# Shaping a minibinder against a LytR family regulator

The target was a LytR family transcriptional regulator from Paenibacillus, possibly a single domain of it.

Target sequence: MKMIVTRDPNNDTEWIELDFEDVVAIQSWDRTVILHTAEEQFYPVLPILSNMEKVMERFGFRKLDRTNLVNVNKIKHYDFEQALVFFEAPVTNKSKYATISYRENSKLKHEIQRWIEQNVSKPDEPR

Starting minibinder sequence: SKSVSELFEAFILMAQQAGNIEDVVEIVVVIIKRAELSDLAELVERIFKYIESQYGPEKALEIIEKTIKKLKKNGSDPEKIKIAKEVYEKYKN

This is the structural model for those sequences.
């Protein structure tokens, strides 16, 4: 599934077709939505549509923190002590990550580990 | 600037994500905002025909009517609003 996005939230003169399957995390802050891929960030041209919760669930998005939706199919590494998930392995100091709330970290520890086992044993397919 | 075909293809792609008619209204507003005045009548007509084929004529008229109301509320280009109204009136009768 493709989305229409821009690289500049204040200037939408360059529309880009983003494959939603490449989105690792969605960050929401007030009226700003940020779509993260492993290496870049984009901004949707449209506000998030009412049916997007179902679409996000289909693609594997879960809310692990108050402001973040994380694609659990893209998690490659989990640091339980710091309550962080990463979208690549091995992890470097430049690796993108998403935070997990204290409550969700305790609740979902084993489930996150199971997701990672699935994600690393089955390579991502090109779209 | 984007062509009629490019804007219509973008509309189709976005409309596939719509869960109700209010989502379709938001999409049409965004598409109209990006369109050139010279292309707008053709674009709105193609959008109307697509919505009519998906939701029927009554829903299509409702969606375009709501689009016009939202364009007015947002302070959009009066000439674009006029063109959208002309297309709406063409298909209302």
């Amino acid at each position: 599934m493709k989305m229409i996005v821009t690289r500049d939230p204040n200037n939408d003169t360059e529309w880009i077709e983003l494959d939603f399957e490449d989105v690792v995390a969605i960050q929401s802050w007030d009226r700003t939505v940020i779509l993260h891929t492993a290496e870049e960030q984009f901004y949707p041209v449209l506000p998030i549509l009412s049916n997007m919760e179902k679409v996000m669930e289909r693609f594997g998005f879960r809310k692990l923190d108050r402001t973040n939706l994380v694609n659990v199919n893209k998690i490659k590494h989990y640091d339980f002590e710091q309550a962080l998930v990463f979208f690549e392995a091995p992890v470097t100091n430049k690796s993108k990550y998403a935070t997990i709330s204290y409550r969700e970290n305790s609740k979902l520890k084993h489930e996150i580990q199971r997701w990672i086992e699935q994600n690393v044993s089955k390579p991502d397919e090109p779209r | 600037s984007k062509s009629v075909s490019e804007l219509f293809e973008a509309f189709i792609l976005m409309a596939q994500q719509a869960g109700n008619i209010e989502d379709v209204v938001e999409i049409v507003v965004v598409i109209i905002k990006r369109a050139e005045l010279s292309d707008l009548a053709e674009l709105v007509e193609r959008i109307f025909k697509y919505i009519e084929s998906q939701y029927g004529p009554e829903k299509a008229l409702e969606i375009i009517e709501k689009t016009i109301k939202k364009l007015k509320k947002n302070g959009s280009d009066p000439e674009k609003i006029k063109i959208a109204k002309e297309v709406y009136e063409k298909y209302k009768n």

All structures and effects described here are predictions from a structural model, plausible but never measured.

## Helix 1 and the surrounding scaffold

The first step was Q17F, in binder helix 1. The starting design had no reliable docking position, so Q17 had no known partners. With Q17F in place, predicted binding was far stronger. The ring settled among target M3, F20, L49, M52, V55 and M56, and the residue's backbone hydrogen-bonded to that of target N51. This greasy patch probably suited a nonpolar ring much better than a polar amide. The variant became the reference, the best design so far, on which further substitutions were made.

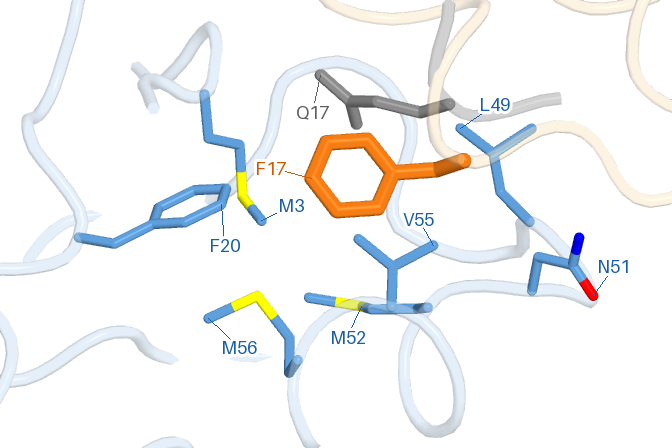
Q17F, with the old side chain in gray, the new one in orange, and target M3, F20, L49, N51, M52, V55 and M56 in blue. The close-ups each come from a single predicted structure, whose polar contacts are dashed; some don't hold up in repeat predictions, and the text doesn't count them.

Y91F removed a hydroxyl from a helix 5 residue that had no consistent contact with the target. Predicted binding held steady, and the reference was kept. F91 also stayed clear of the target, which likely explained the indifference. Elsewhere, binder Q16 lost a hydrogen bond to the target K2 backbone and F17 lost touch with target M56, at no evident cost.

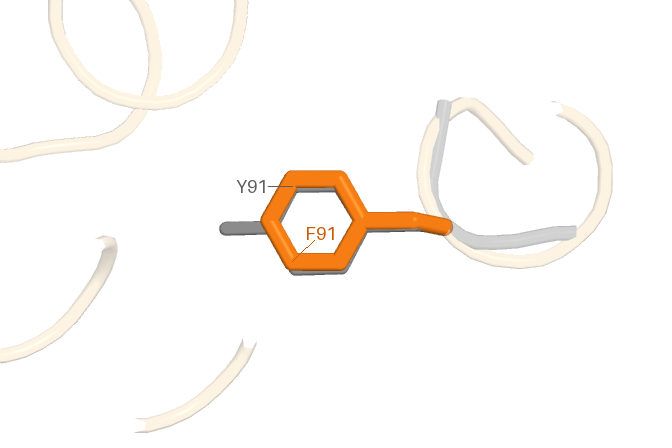
Y91F, with no target residue near enough to be drawn.

Next came L7W+L13M+D23A+I31R. In helix 1, L7 had grazed target W15, and L13 had rested on target K2, I4 and E17. In helix 2, D23 had touched target L49 and hydrogen-bonded to S50, while I31 had leaned on target W15. Modelled binding after these substitutions was greatly reduced, and the set was dropped. The binder no longer docked convincingly. Losing the D23 hydrogen bonds or placing a charge at 31 could have contributed, but no single cause could be isolated.

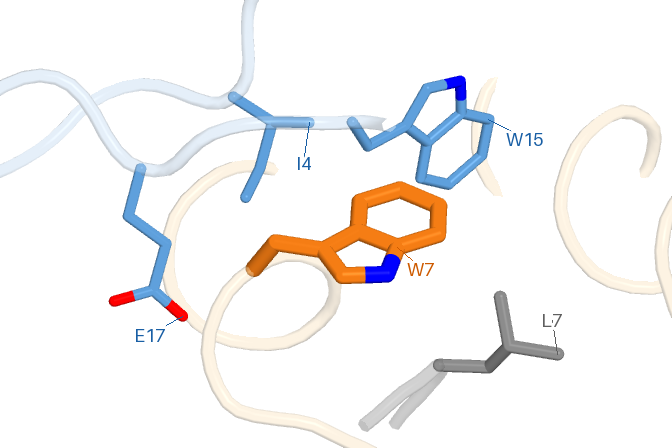
L7W, with the variant overlaid on the reference pose beside target I4, W15 and E17.

Q16K altered a helix 1 glutamine that had touched target M1 and hydrogen-bonded to the target K2 backbone. The model suggested that binding would be essentially unaffected, so Q16 stayed. Lysine kept the M1 contact without the hydrogen bond, which therefore seemed dispensable.

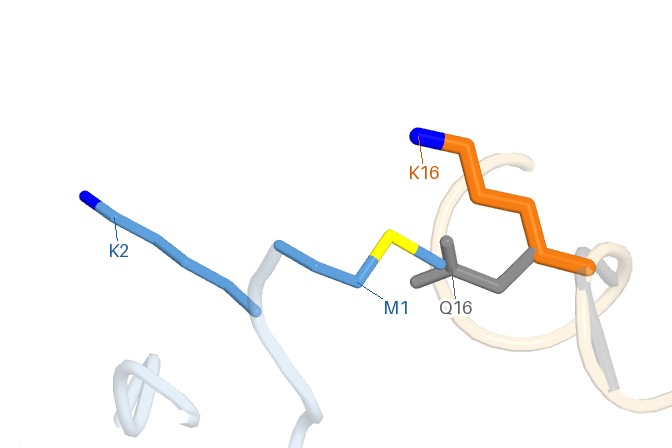
Q16K beside target M1 and K2.

## The loop after helix 1 and the central contacts

G19N added a side chain in the binder loop between helices 1 and 2, where the glycine backbone had hydrogen-bonded to target S50. With G19N in place, predicted binding was weaker than for the reference, which was retained. N19 touched target N51, but the S50 bond was gone, F17 lost its backbone bond to N51, and both F17 and D23 left target L49. New contacts with target I48 and T13 did not compensate. Glycine probably allowed a close fit of the loop that asparagine disturbed.

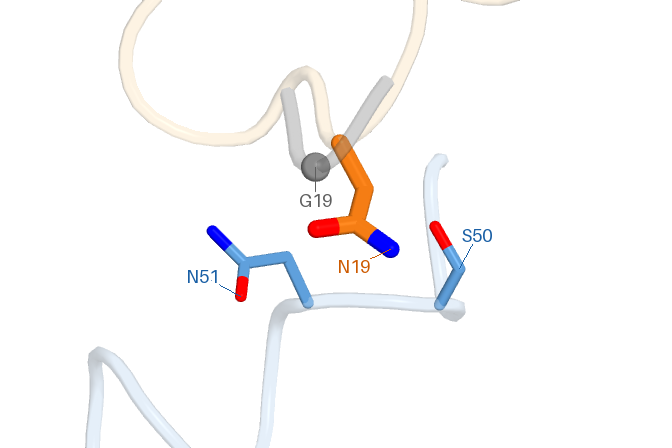
G19N beside target S50 and N51.

F17L replaced the ring that had filled the target's hydrophobic patch, from M3 to M56. Computed binding stayed level with the reference, and phenylalanine remained. Leucine kept target M3, L49, V55 and the backbone bond to N51, though it did not reach F20, M52 or M56. The patch appeared to need a sizeable nonpolar group, not necessarily an aromatic one.

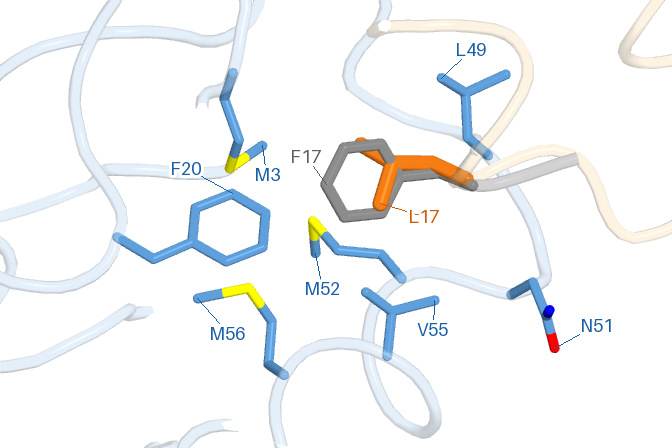
F17L among target M3, F20, L49, N51, M52, V55 and M56.

L13R put a positive charge where the binder's leucine had lain across the strand residues K2, I4 and E17 of the target. Predicted binding fell sharply, and the substitution was discarded. Arginine still touched K2 and I4 and even formed a salt bridge with E17. The likely lesson was that an ion pair could not make up for a compact nonpolar fit over I4, especially with the target's positive K2 alongside.

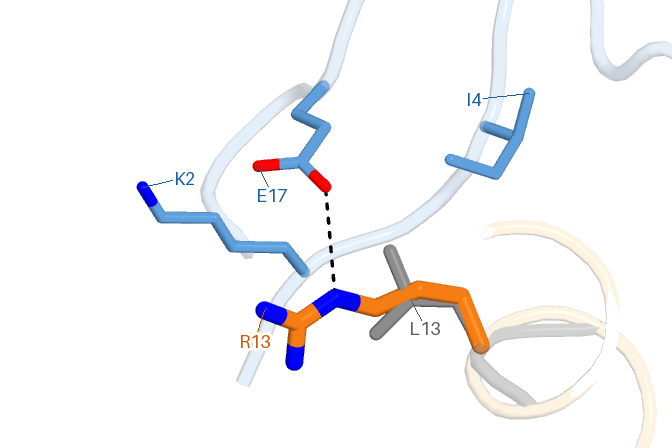
L13R against target K2, I4 and E17.

The following step combined E9N+A10F+Q16K+D23S. Binder E9 had sat near the like-charged target E17, and A10 against target I4 and W15. Q16 had engaged target M1 and K2, and D23 target L49 and S50. The model indicated that this set would compromise binding, and it was not adopted. N9 hydrogen-bonded to E17, F10 extended its contacts to E17, and K16 kept M1. S23 still bonded to S50, but lost both the S50 backbone and L49. Since Q16K alone had been neutral, crowding at 10 or a looser hold at 23 were plausible, unproven causes.

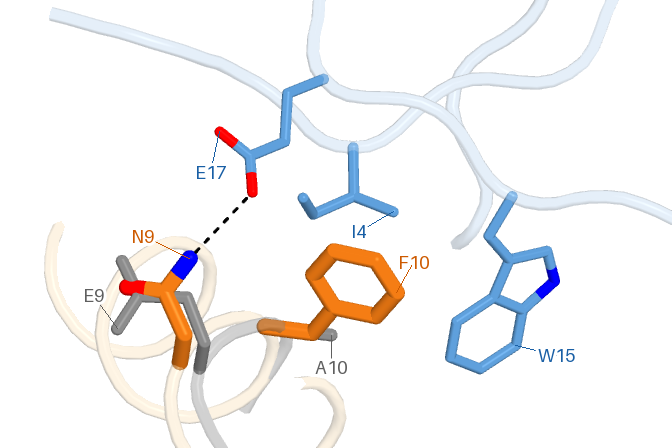
A10F and E9N near target I4, W15 and E17.

## Helices 1 and 2 along the target's strands and loops

F17I+D23Q+I31Y+R34L changed F17 in the hydrophobic patch, D23 at target L49 and S50, and I31 at target W15. It also replaced helix 2's R34, which had touched W15 and hydrogen-bonded to the target T13 backbone. With these in place, predicted binding was far weaker, and the reference stood. No dependable binding mode emerged. Contacts all along the interface had been altered together, so the loss could not be assigned to any one.

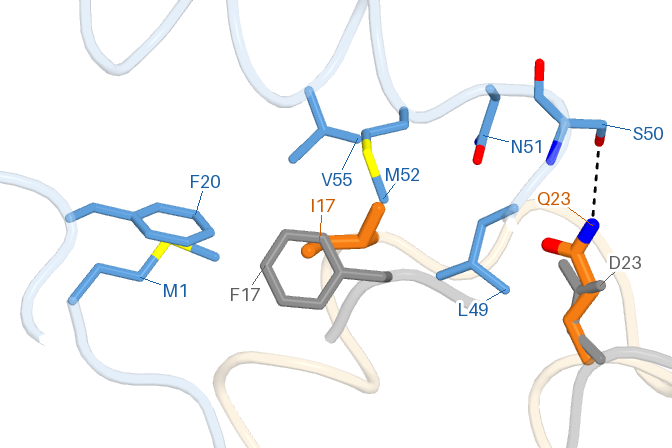
F17I and D23Q with target M1, F20, L49, S50, N51, M52 and V55.

L13Y introduced a large ring in place of the binder leucine lying on target K2, I4 and E17. Modelled binding deteriorated severely, so leucine was kept. Tyrosine hydrogen-bonded to the target K2 backbone but gave up the leucine's packing. Its binder neighbors suffered too: A10 left target I4, M14 left V45 and Q16 left M1. The ring was probably too bulky to seat here.

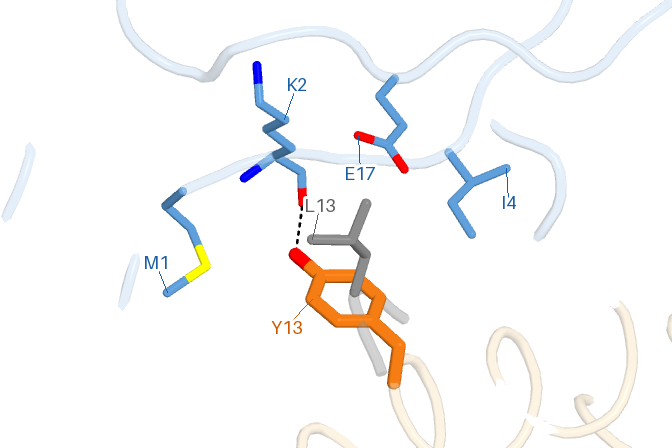
L13Y near target M1, K2, I4 and E17.

L13A+Q16F+D23N+R34I replaced the binder leucine over target I4, along with the residues that had hydrogen-bonded to target K2, S50 and T13, respectively. Computed binding after the change was much reduced, and nothing was carried forward. The model could not place the binder with confidence. Alanine may have left a gap over I4, although the other substitutions could equally have mattered.

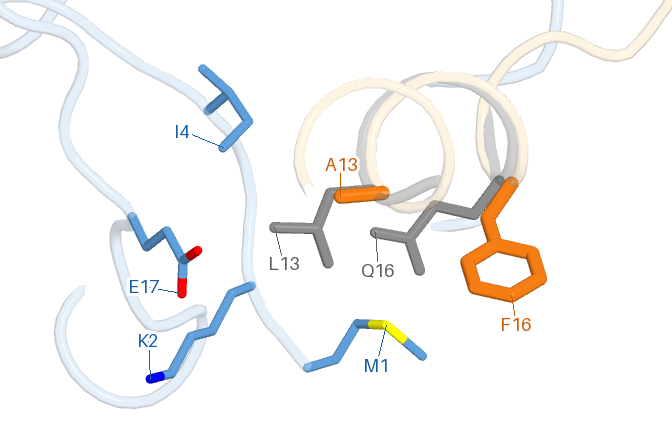
Q16F and L13A, with the variant overlaid on the reference pose near target M1, K2, I4 and E17.

L13I exchanged the binder leucine on target K2, I4 and E17 for its isomer. The prediction was that binding would improve, and this variant became the reference. Isoleucine kept those partners and added target M3, outweighing lost contacts from binder M14, Q16 and F17 to target V45, K2 and M56, respectively. Branching closer to the backbone likely fitted the strand surface better while preserving size and nonpolar character.

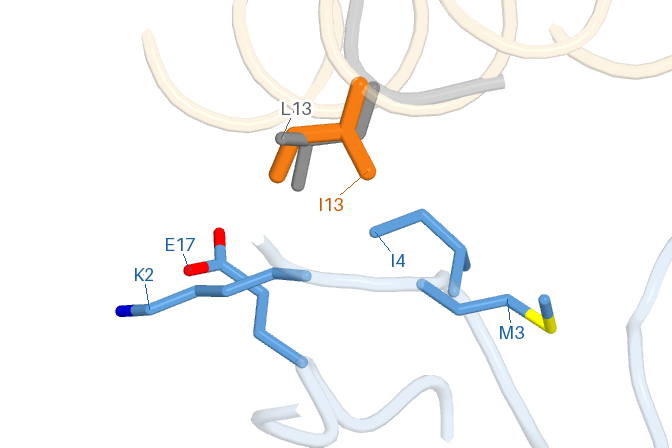
L13I against target K2, M3, I4 and E17.

## The margins of the interface and their neighbors

Q16V shortened a binder residue whose only remaining partner was target M1. With Q16V in place, predicted binding was about the same as for the reference, which kept Q16. Valine touched target V55 as well as M1. As with lysine, the result suggested a tolerant position where an extra contact was worth little.

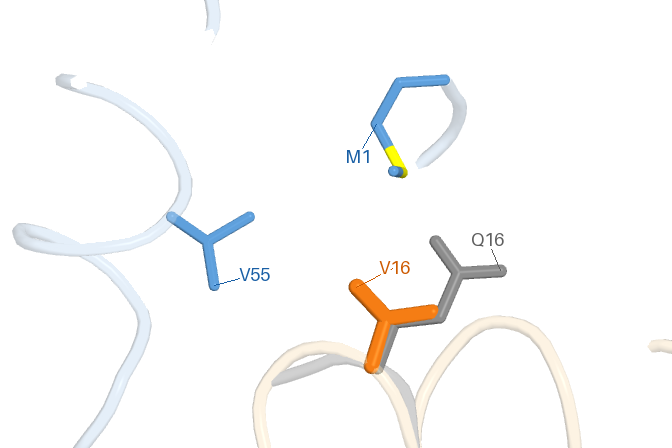
Q16V beside target M1 and V55.

E26A trimmed a helix 2 glutamate that had only brushed target L46. Modelled binding showed no real change, and the reference stayed. Alanine brushed L46 just as lightly, so the carboxylate had probably contributed little.

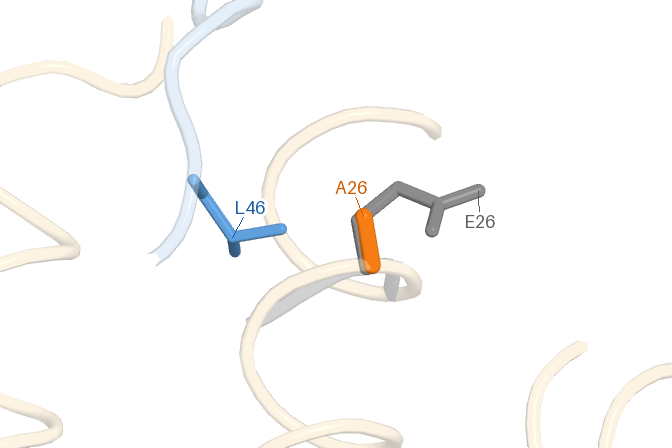
E26A near target L46.

R34K swapped one positive residue for another where the binder had touched target W15 and hydrogen-bonded to the target T13 backbone. Predicted binding was essentially unchanged, and the substitution was not adopted at this step. Lysine kept both interactions and also reached the target D12 backbone. Either side chain seemed able to lay its carbon chain on the tryptophan and offer its tip to the loop's carbonyls.

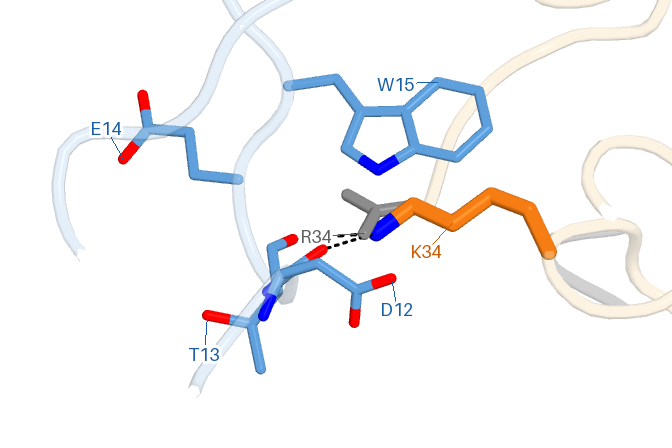
R34K with target D12, T13, E14 and W15.

E9R+M14L+E26A+R34K spanned both helices. Binder E9 had made only faint contact with target E17, and M14 had rested on target I4 and W15. E26 had skimmed target L46, and R34 had held T13 and W15. The model pointed to better binding, and the whole set entered the reference. R9 lay against target E17 and formed a salt bridge with it, despite approaching the positive target K2. L14 kept only I4, A26 still skimmed L46, and K34 touched W15 while bonding to the D12 backbone. E26A and R34K had each been neutral alone, making the salt bridge an attractive explanation, but M14L or a joint effect could not be excluded.

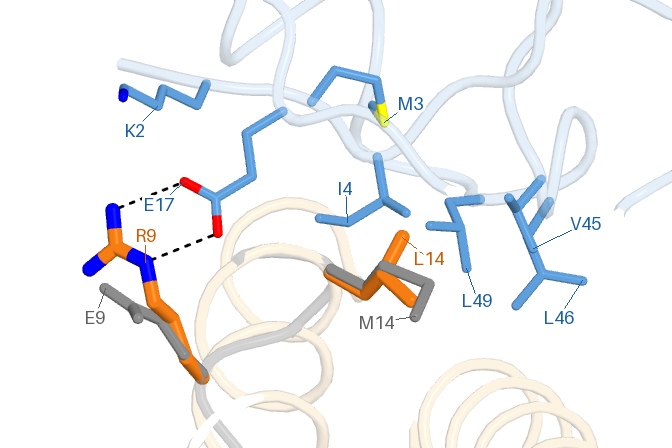
M14L and E9R with target K2, M3, I4, E17, V45, L46 and L49.

K2E+I13M+I27L+K34S altered the binder's K2, in a loop, and K34, both of which had touched target W15, with K34 also bonding to target D12. I13 had covered target K2, M3, I4 and E17, and I27 in helix 2 had met target L46 and L49. With this set in place, predicted binding was far weaker, and the reference was retained. The variant found no trustworthy docking position. Thinner coverage of W15 or a poorer fit at 13 or 27 could have been responsible.

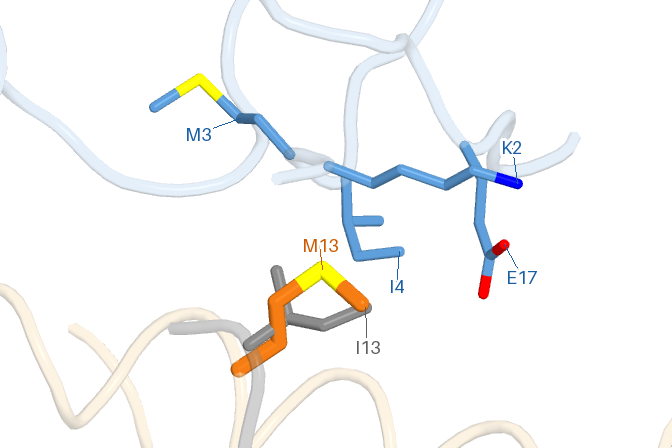
I13M near target K2, M3, I4 and E17.

## The whole interface

The best design carried E9R+L13I+M14L+Q17F+E26A+R34K. It had a confidently modelled interface and was predicted to bind far better than the starting design.

Final sequence: SKSVSELFRAFIILAQFAGNIEDVVAIVVVIIKKAELSDLAELVERIFKYIESQYGPEKALEIIEKTIKKLKKNGSDPEKIKIAKEVYEKYKN

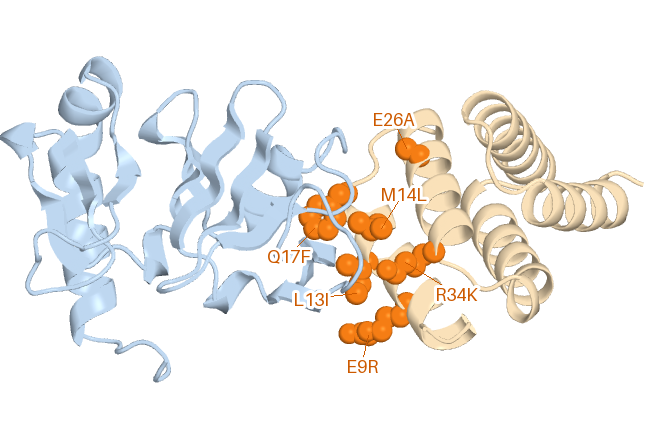
The final complex, with the target in pale blue, the binder in pale orange and the side chains that differ from the start as orange spheres.

The predictions favored a binder built around hydrophobic anchors at positions 17 and 13. Position 17 needed a sizeable nonpolar side chain, phenylalanine or leucine, for the patch around target M3, L49 and V55. Position 13, over target I4, was more selective: isoleucine did best and leucine served, while arginine and tyrosine fared much worse despite their new polar bonds.

Around these anchors, the model favored glycine at binder position 19, keeping the backbone close to target S50 and N51. D23 hydrogen-bonded to S50, and every variant replacing it did worse, although always alongside other substitutions. Binder A10 and L14 covered target I4, and I27, V30 and I31 supplied nonpolar contact across target L46, L49 and W15. Lysine or arginine suited position 34, beside W15 and the backbone of target D12 and T13. Arginine at 9 paired with target E17, though it was never tested alone.

Binder positions 16, 26 and 91 tolerated the individual substitutions tried. The predictions argued against charge or bulk at 13, against crowding the loop at 19, and against trading a close nonpolar fit for an added hydrogen bond or salt bridge.